A minibinder against a bacterial amidohydrolase

The surface this binder covers is a short helix, with the strands and loops beside it, on an amidohydrolase from the candidate phyla of bacteria (the sequence may be a single domain). The binder has 68 residues in three helices. Every structure here is a prediction, and every verdict on binding is inferred from those structures, with nothing measured.

Target sequence: MIYLLINAVVHTHDDSLPIAQALAVRDGRIVEVGGSDEILWLREDDYEVIDLDGRTVVPVSGMLAPGKPANFNVLDGENTVEAWLEGVRRMVRP

Starting binder: MTEAERREREMSRIFKKLRKAVKRYQRNRGSGEAEEALEEIARLSREFLPLAPPRSAGFFIRYVSRLL

Structure prediction before any mutation:
């Protein structure tokens, strides 16, 4: 399953691109990191586009870069609202 | 349609072709088909980069550099 997560503030922890606005996830791994418009260029009919509504994305550990595991939290303000572990999306309560 | 919207559509069109050419290159490394794909990637780059603002150009260059 391929996800395009757009409209975010992505803290990559990758010195070559410290802040991005979107990422693409395939089979538990990050495929691309970049701007929302550029990530949307990857869209095909069976991809799922998720608009993160300006929320912050932070890695669980390491960095968010192509080839790395899709392990990150989605924050709304100070609250974690989603956790992604190896590309598996989990909503954080309620 | 605005000039910016037209430019964005053209960049999107070119990038989709680029993605297909990169896949063709990756599948056929070391063959004449891979050489043809590289020539197409070069032609697409010449079309794309004059249209692209810095963020889009940066993404394009990183994409090509990483996958070739």
């Amino acid at each position: 399953m391929i996800y395009l997560l757009i409209n975010a503030v992505v803290h990559t922890h990758d010195d070559s691109l410290p802040i991005a606005q979107a990422l693409a996830v395939r089979d538990g791994r990050i495929v691309e990191v970049g701007g929302s418009d550029e990530i949307l260029w990857l869209r095909e009919d069976d991809y799922e586009v998720i608009d993160l509504d300006g929320r912050t994305v932070v890695p669980v550990s390491g960095m968010l870069a192509p080839g790395k595991p899709a392990n990150f939290n989605v924050l709304d303000g100070e609250n974690t609202v989603e956790a992604w572990l190896e590309g598996v999306r989990r909503m954080v309560r309620p | 349609m605005t000039e910016a919207e037209r430019r964005e559509r053209e960049m999107s069109r070119i990038f989709k072709k680029l993605r297909k050419a990169v896949k063709r290159y990756q599948r056929n490394r070391g063959s004449g088909e891979a050489e043809e794909a590289l020539e197409e990637i070069a032609r697409l780059s010449r079309e794309f980069l004059p249209l692209a603002p810095p963020r889009s150009a940066g993404f394009f260059i990183r994409y090509v550099s990483r996958l070739l």

In the starting model, the binder's first helix lies along target Trp41, Leu42 and Glu44, and its second adds Phe48 against Trp41. Its third runs past target Glu38 and Glu32. Substitutions always refer to the binder. Each candidate is built on and compared with the parent, the best design so far, which changes only when a candidate beats it.

Is the candidate with R19Y, F59P and R62D predicted to be the better binder? No, it is predicted far worse, and its placement is uncertain. In the parent, binder Arg19 hydrogen-bonds to the backbone of target Leu42 and pairs with Glu44. Binder Phe59 rests against target Glu38, Ile39 and Trp41, while binder Arg62 only grazes the surface. Tyrosine gives up the charge, proline tends to break a helix, and aspartate adds acid near an acidic patch, so any of them could be responsible.

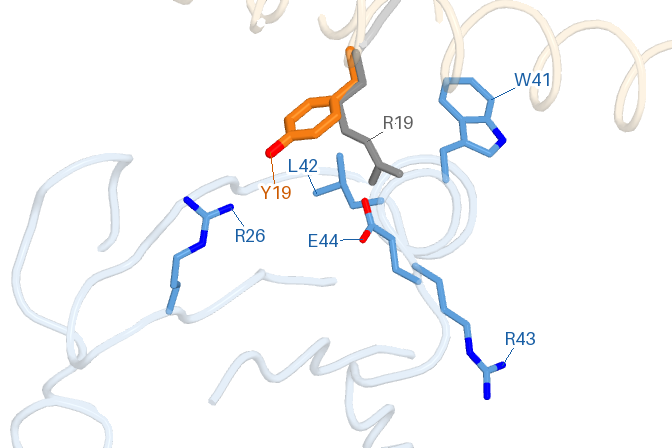
R19Y laid onto the parent's pose near target Trp41, Leu42, Arg43 and Glu44, with the old side chain gray, the new one orange and target residues blue. Only one of the repeated predictions is pictured each time, with dashes for its possible hydrogen bonds; the text follows the consensus of the predictions, so the two can differ.

Where does a candidate with K16Q and S56D land relative to the parent? Far below it in predicted binding, with no dependable pose. Binder Lys16 only brushes target Trp41, but Ser56, in the binder's third helix, hydrogen-bonds to target Glu38. Aspartate there would face a like charge, a plausible cause, though the two substitutions are not separated.

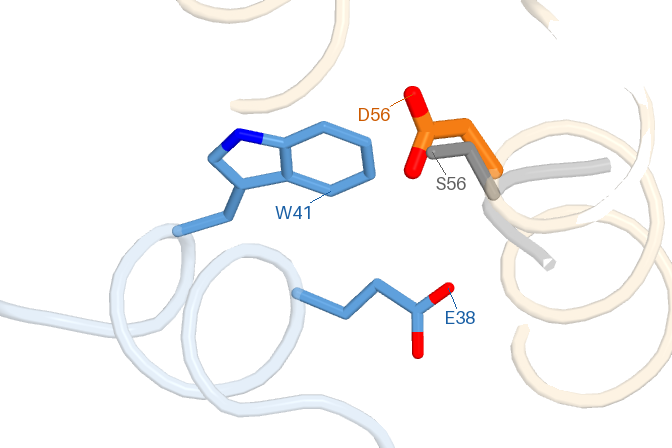
S56D beside target Glu38 and Trp41.

True or false: M11L with S12D is predicted to bind less tightly than the parent? True, and the model cannot place it reliably. Both positions are in the binder's first helix, where Met11 leans on target Trp41 and Ser12 just reaches it. Leucine keeps the hydrophobic character and aspartate adds a charge, but these contacts do not explain the loss.

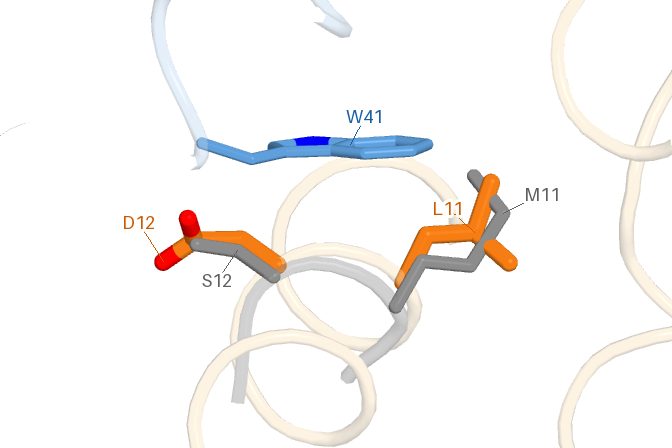
M11L and S12D beside target Trp41.

How is predicted binding affected by K16Q with R66S? It falls, and the pose becomes uncertain. Arg66, near the end of the binder's third helix, forms a salt bridge with target Glu32 and lies against target Pro66. Serine is too short and uncharged to do the same, which seems likelier to matter than altering the glancing contact of binder Lys16.

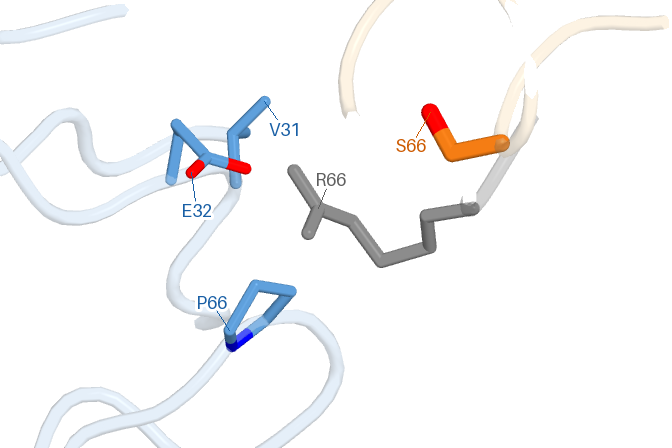
R66S near target Val31, Glu32 and Pro66.

Do E8D, F59I and R62W together make a better predicted binder? No, a far worse one, without a trustworthy pose. Binder Glu8 hydrogen-bonds to target Trp41, and the shorter aspartate may not reach. Isoleucine replaces the broad ring of binder Phe59 with a branched chain, and tryptophan adds bulk where binder Arg62 skims target Leu17, Val33 and Gly34. The blame cannot be divided.

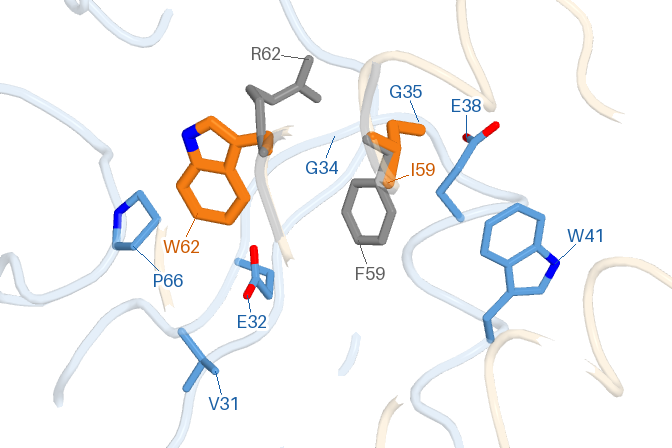
F59I and R62W laid onto the parent's pose near target Glu32, Gly34, Glu38 and Trp41.

Where do L18G and S56K put the candidate? Below the parent, by prediction, with its position unresolved. Binder Leu18 makes no lasting contact with the target, but glycine could loosen the first helix. Lysine might seem a match for target Glu38, yet it replaces the compact hydrogen-bonding group of binder Ser56 with a long, flexible chain. Either change could be costly.

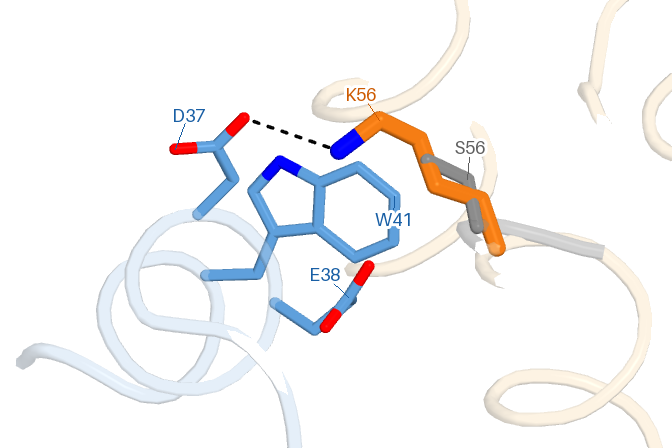
S56K near target Asp37, Glu38 and Trp41.

True or false: S12T, R19V and F59Y together weaken predicted binding? True, greatly, and no reliable pose emerges. Valine cannot reproduce the reach of binder Arg19 to target Leu42 and Glu44. Tyrosine keeps the ring of binder Phe59 but adds a hydroxyl that needs room and a partner. Threonine is a modest change beside target Trp41, though none of the three is tested alone.

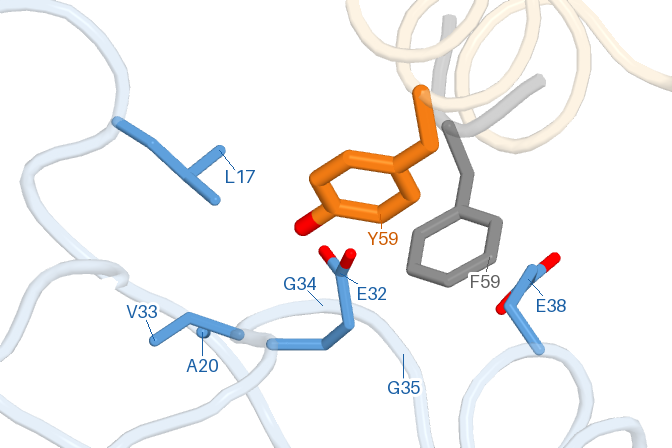
F59Y laid onto the parent's pose near target Glu32, Val33, Gly34 and Glu38.

What do F48Y, R55H and R66M do to predicted binding? They lower it sharply and leave the placement in doubt. In the parent, binder Phe48 touches target Trp41, binder Arg55 lies against target Glu38, and binder Arg66 pairs with target Glu32. Removing two arginines from this acidic face probably hurts, and the added hydroxyl may too.

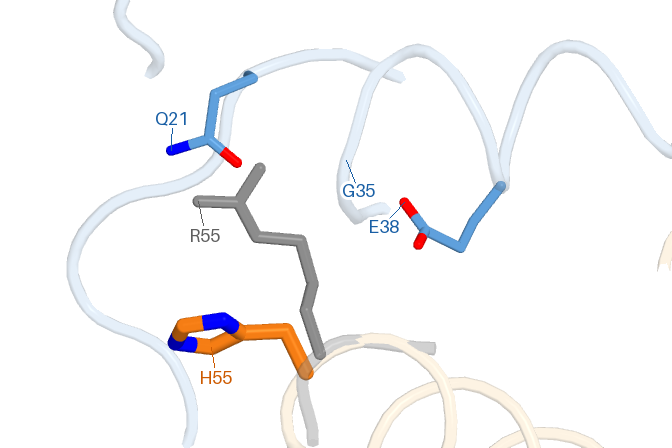
R55H laid onto the parent's pose near target Gln21, Gly35 and Glu38.

Is the candidate with S12D, K16Q and K20R predicted to be the better binder? Yes, far better, and it becomes the parent. Binder positions 12 and 16 previously only grazed target Trp41. Now Asp12 sits against that ring and forms a salt bridge with target Arg43, while Gln16 hydrogen-bonds to the Trp41 backbone. Binder Arg20 makes no steady contact.

Nearby, binder Phe15 gains contact with target Leu42, and binder Arg19 adds hydrogen bonds to the backbone of target Trp41 and Arg43. Binder Met11 eases off Trp41, and binder Arg19 and Lys23 lose their salt bridges to target Glu44. A closer grip on the end of the target's helix seems to outweigh those losses. S12D and K16Q each appeared in losing candidates, so the credit belongs to the combination.

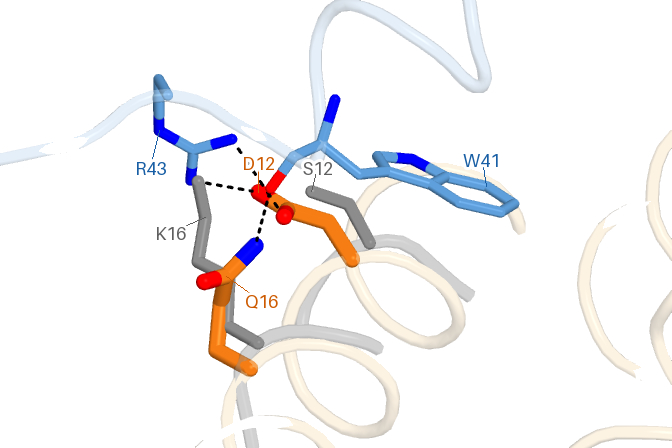
S12D and K16Q beside target Trp41 and Arg43.

Where does a candidate with Q16R, K17E and Y63W land? Far below the new parent in the predictions, with no settled pose. Arginine displaces binder Gln16, the partner of the target's Trp41 backbone, and brings positive charge toward target Arg43. Tryptophan enlarges binder Tyr63, which here touches target Leu42. Binder Lys17 has no steady contact, so the other two are likelier suspects.

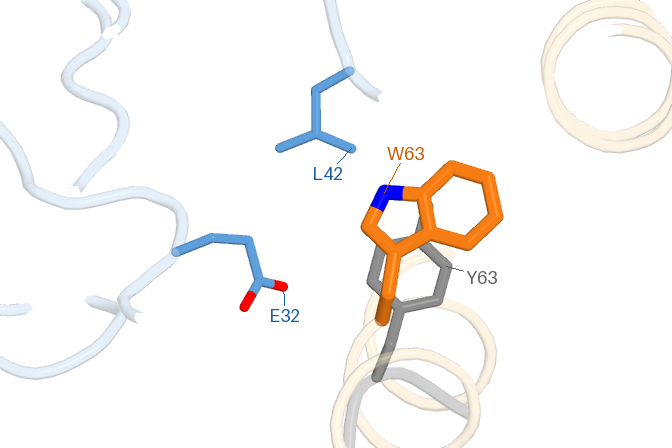
Y63W near target Glu32 and Leu42.

True or false: S56D with G58A is expected to bind less tightly? True, by a wide margin, and the pose is unreliable. Binder Ser56 both touches and hydrogen-bonds to target Glu38, whereas binder Gly58 has no lasting contact. Alanine usually suits a helix, so repulsion between the new aspartate and Glu38 is the more natural reading.

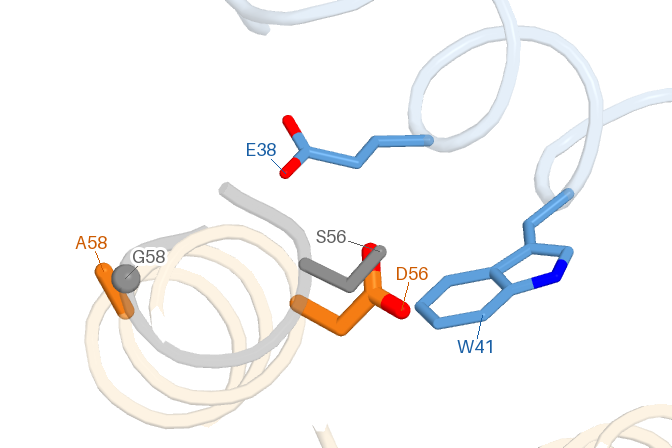
S56D and G58A, with target Glu38 and Trp41.

How is predicted binding affected by M11L with K23R? It improves, and this candidate becomes the parent. Binder Met11 had been left only brushing target Trp41, and Leu11 now sits against the ring. Binder position 23 makes no steady contact before or after, so hydrophobic fit is the likelier source of the gain. M11L with S12D lost on the starting design, yet both are now carried forward, suggesting that their value depends on the surrounding residues.

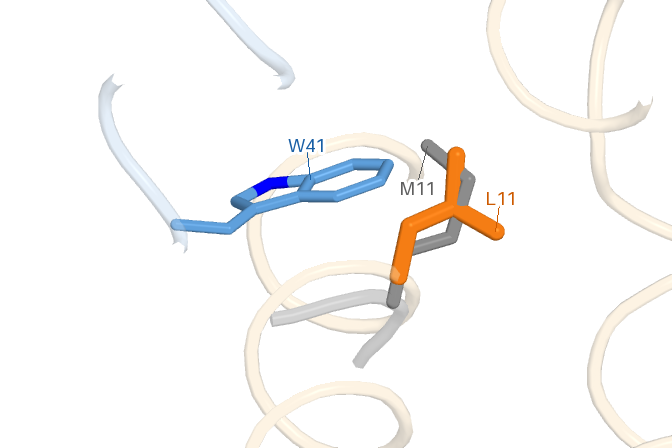
M11L beside target Trp41.

Is the candidate with S56D and L67N the better predicted binder? No, it is far worse. Binder Asp56 touches target Trp41 and makes a hydrogen bond involving backbone with target Glu38, but its negative charge sits close to that glutamate's. Binder position 67 stays clear of the target. The model thus supports the suspected repulsion, although losing a leucine could also affect the binder's fold.

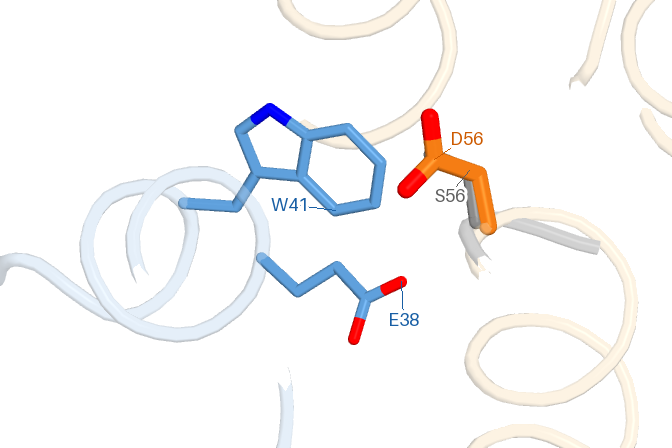
S56D with target Glu38 and Trp41.

Where does the combination of S56D, L67N and L68I land? Also far below the parent in predicted binding. Binder Asp56 again crowds the charge of target Glu38, and Ile68, at the binder's tip, stays off the target. Binder Phe15 and Arg19 also lose, respectively, their contact and backbone hydrogen bond with target Leu42.

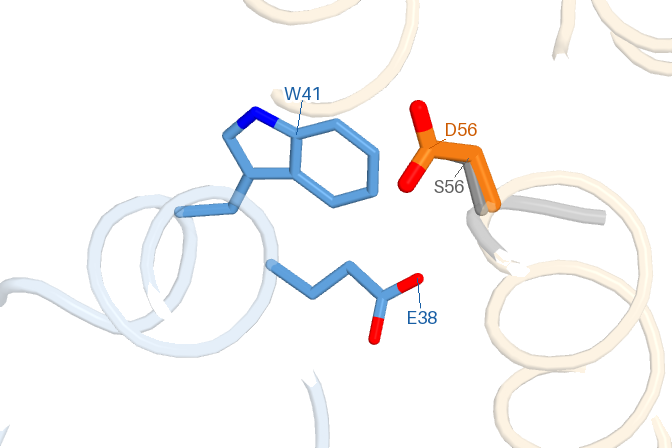
S56D near target Glu38 and Trp41.

True or false: R9E, D12Y and S56R together give weaker predicted binding? True, much weaker. Binder Arg56 forms salt bridges with target Asp37 and Glu38, and binder Arg19 and Arg23 pair with target Glu44. However, binder Tyr12, though still against target Trp41, cannot keep the salt bridge to Arg43, and binder Glu8 loses its hydrogen bond to Trp41. Binder Glu9 makes no steady contact. New charge pairs apparently fail to repay a disturbed fit around the tryptophan.

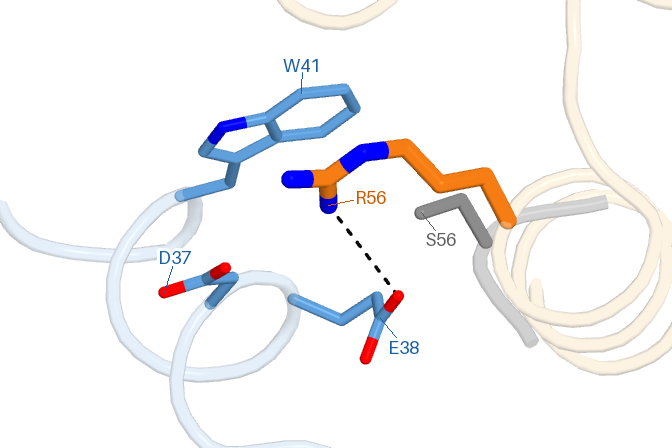
S56R near target Asp37, Glu38 and Trp41.

What do I14L and L18I do to predicted binding? Very little, so the parent stays. Neither position in the binder's first helix holds a contact with the target, and both swaps preserve size and hydrophobicity. Binder Arg19 loses its hydrogen bond to the backbone of target Leu42, at no evident cost.

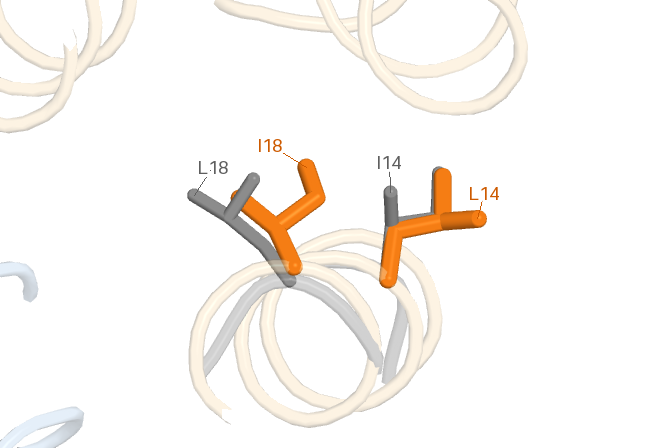
I14L and L18I, with no target residue close enough to be drawn.

Is the candidate with P53D and P54A predicted to be better? No, it is comparable and is not kept. These prolines, at the start of the binder's third helix, have no steady target contact. Binder Asp53 comes near the like charge of target Glu38, and binder Ser56 lies less snugly against that residue but keeps its hydrogen bond. An acid seems tolerable in this loop, perhaps because it has more freedom there.

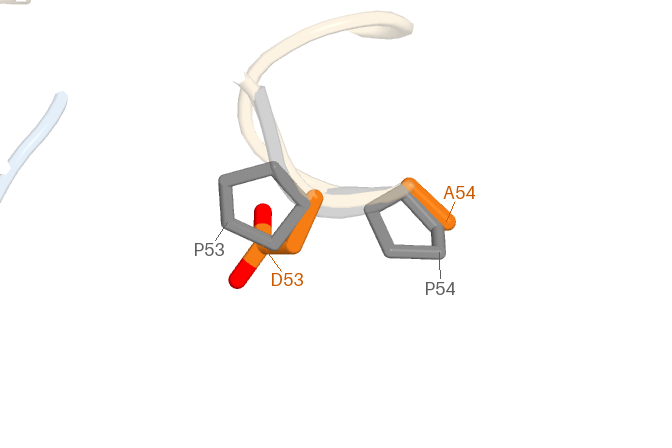
P53D and P54A, with no target residue near enough to be shown.

Where do D12E, R19N and G58A leave the candidate? Far below the parent in the predictions, and in a different pose. Binder Glu12 now meets target His11 and Ile19 instead of Trp41 and Arg43. Binder Asn19 merely grazes target Val9, where arginine had held the backbone of target Trp41, Leu42 and Arg43. Binder Ala58 makes no steady contact. Changing the reach of two anchoring side chains together probably unseats the helix.

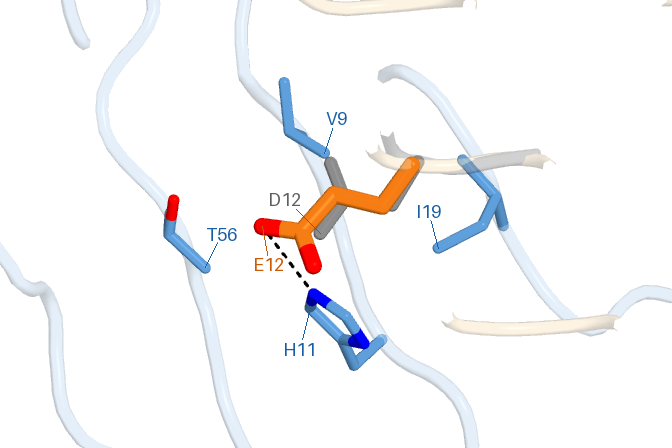
D12E, with the old binder laid onto the new pose, near target Val9, His11 and Ile19.

True or false: D12E, R55M and Y63K together are predicted to loosen binding? True, severely, and the model finds no convincing pose. In this parent, binder Arg55 hydrogen-bonds to target Gln21, lies against Gly35 and pairs with Glu38, and methionine can supply neither polar interaction. Glutamate lengthens the binder's link to target Arg43, while lysine replaces binder Tyr63, which only skims target Glu32 and Leu42. The individual costs are unknown.

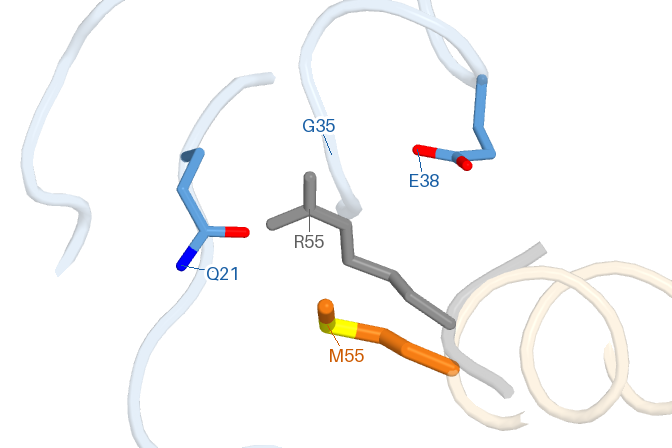
R55M laid onto the parent's pose near target Gln21, Gly35 and Glu38.

The best design overall carries M11L, S12D, K16Q, K20R and K23R. It is predicted to bind far better than the start, and its modelled interface is confident.

Final binder: MTEAERRERELDRIFQKLRRAVRRYQRNRGSGEAEEALEEIARLSREFLPLAPPRSAGFFIRYVSRLL

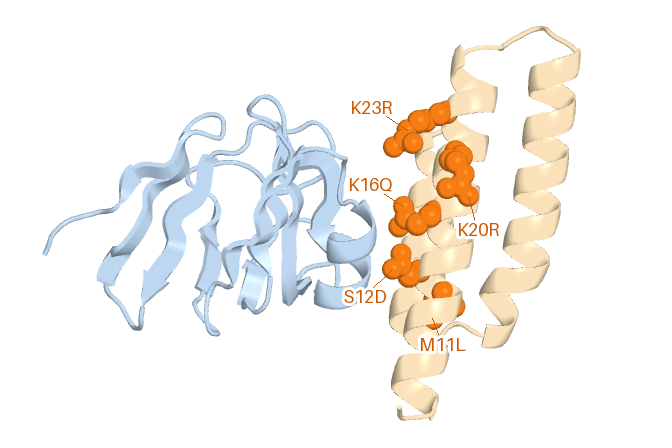
The whole final complex, with the target pale blue, the binder pale orange and side chains that differ from the start as orange spheres.

The predictions favor a binder that surrounds target Trp41 with hydrophobic side chains, here Leu11, Phe15, Phe48 and Phe59, with Phe15 and Phe59 also covering target Leu42. Polar groups complete the grip: binder Glu8 hydrogen-bonds to Trp41, a short acid at binder position 12 pairs with target Arg43, and binder Gln16 and Arg19 hold the backbone at the end of the target's helix. Along the acidic side, the models favor arginines at binder positions 55 and 66, facing target Glu38 and Glu32, and a small, neutral hydrogen-bonding residue, serine, at position 56.

The predictions argue against a charge at binder position 56, especially aspartate, and against replacing binder Arg19, Arg55, Phe59 or Arg66, though each was only changed alongside other substitutions. Salt bridges to target Glu44 appear dispensable, and the models favor keeping the fit around Trp41 over adding charge pairs elsewhere.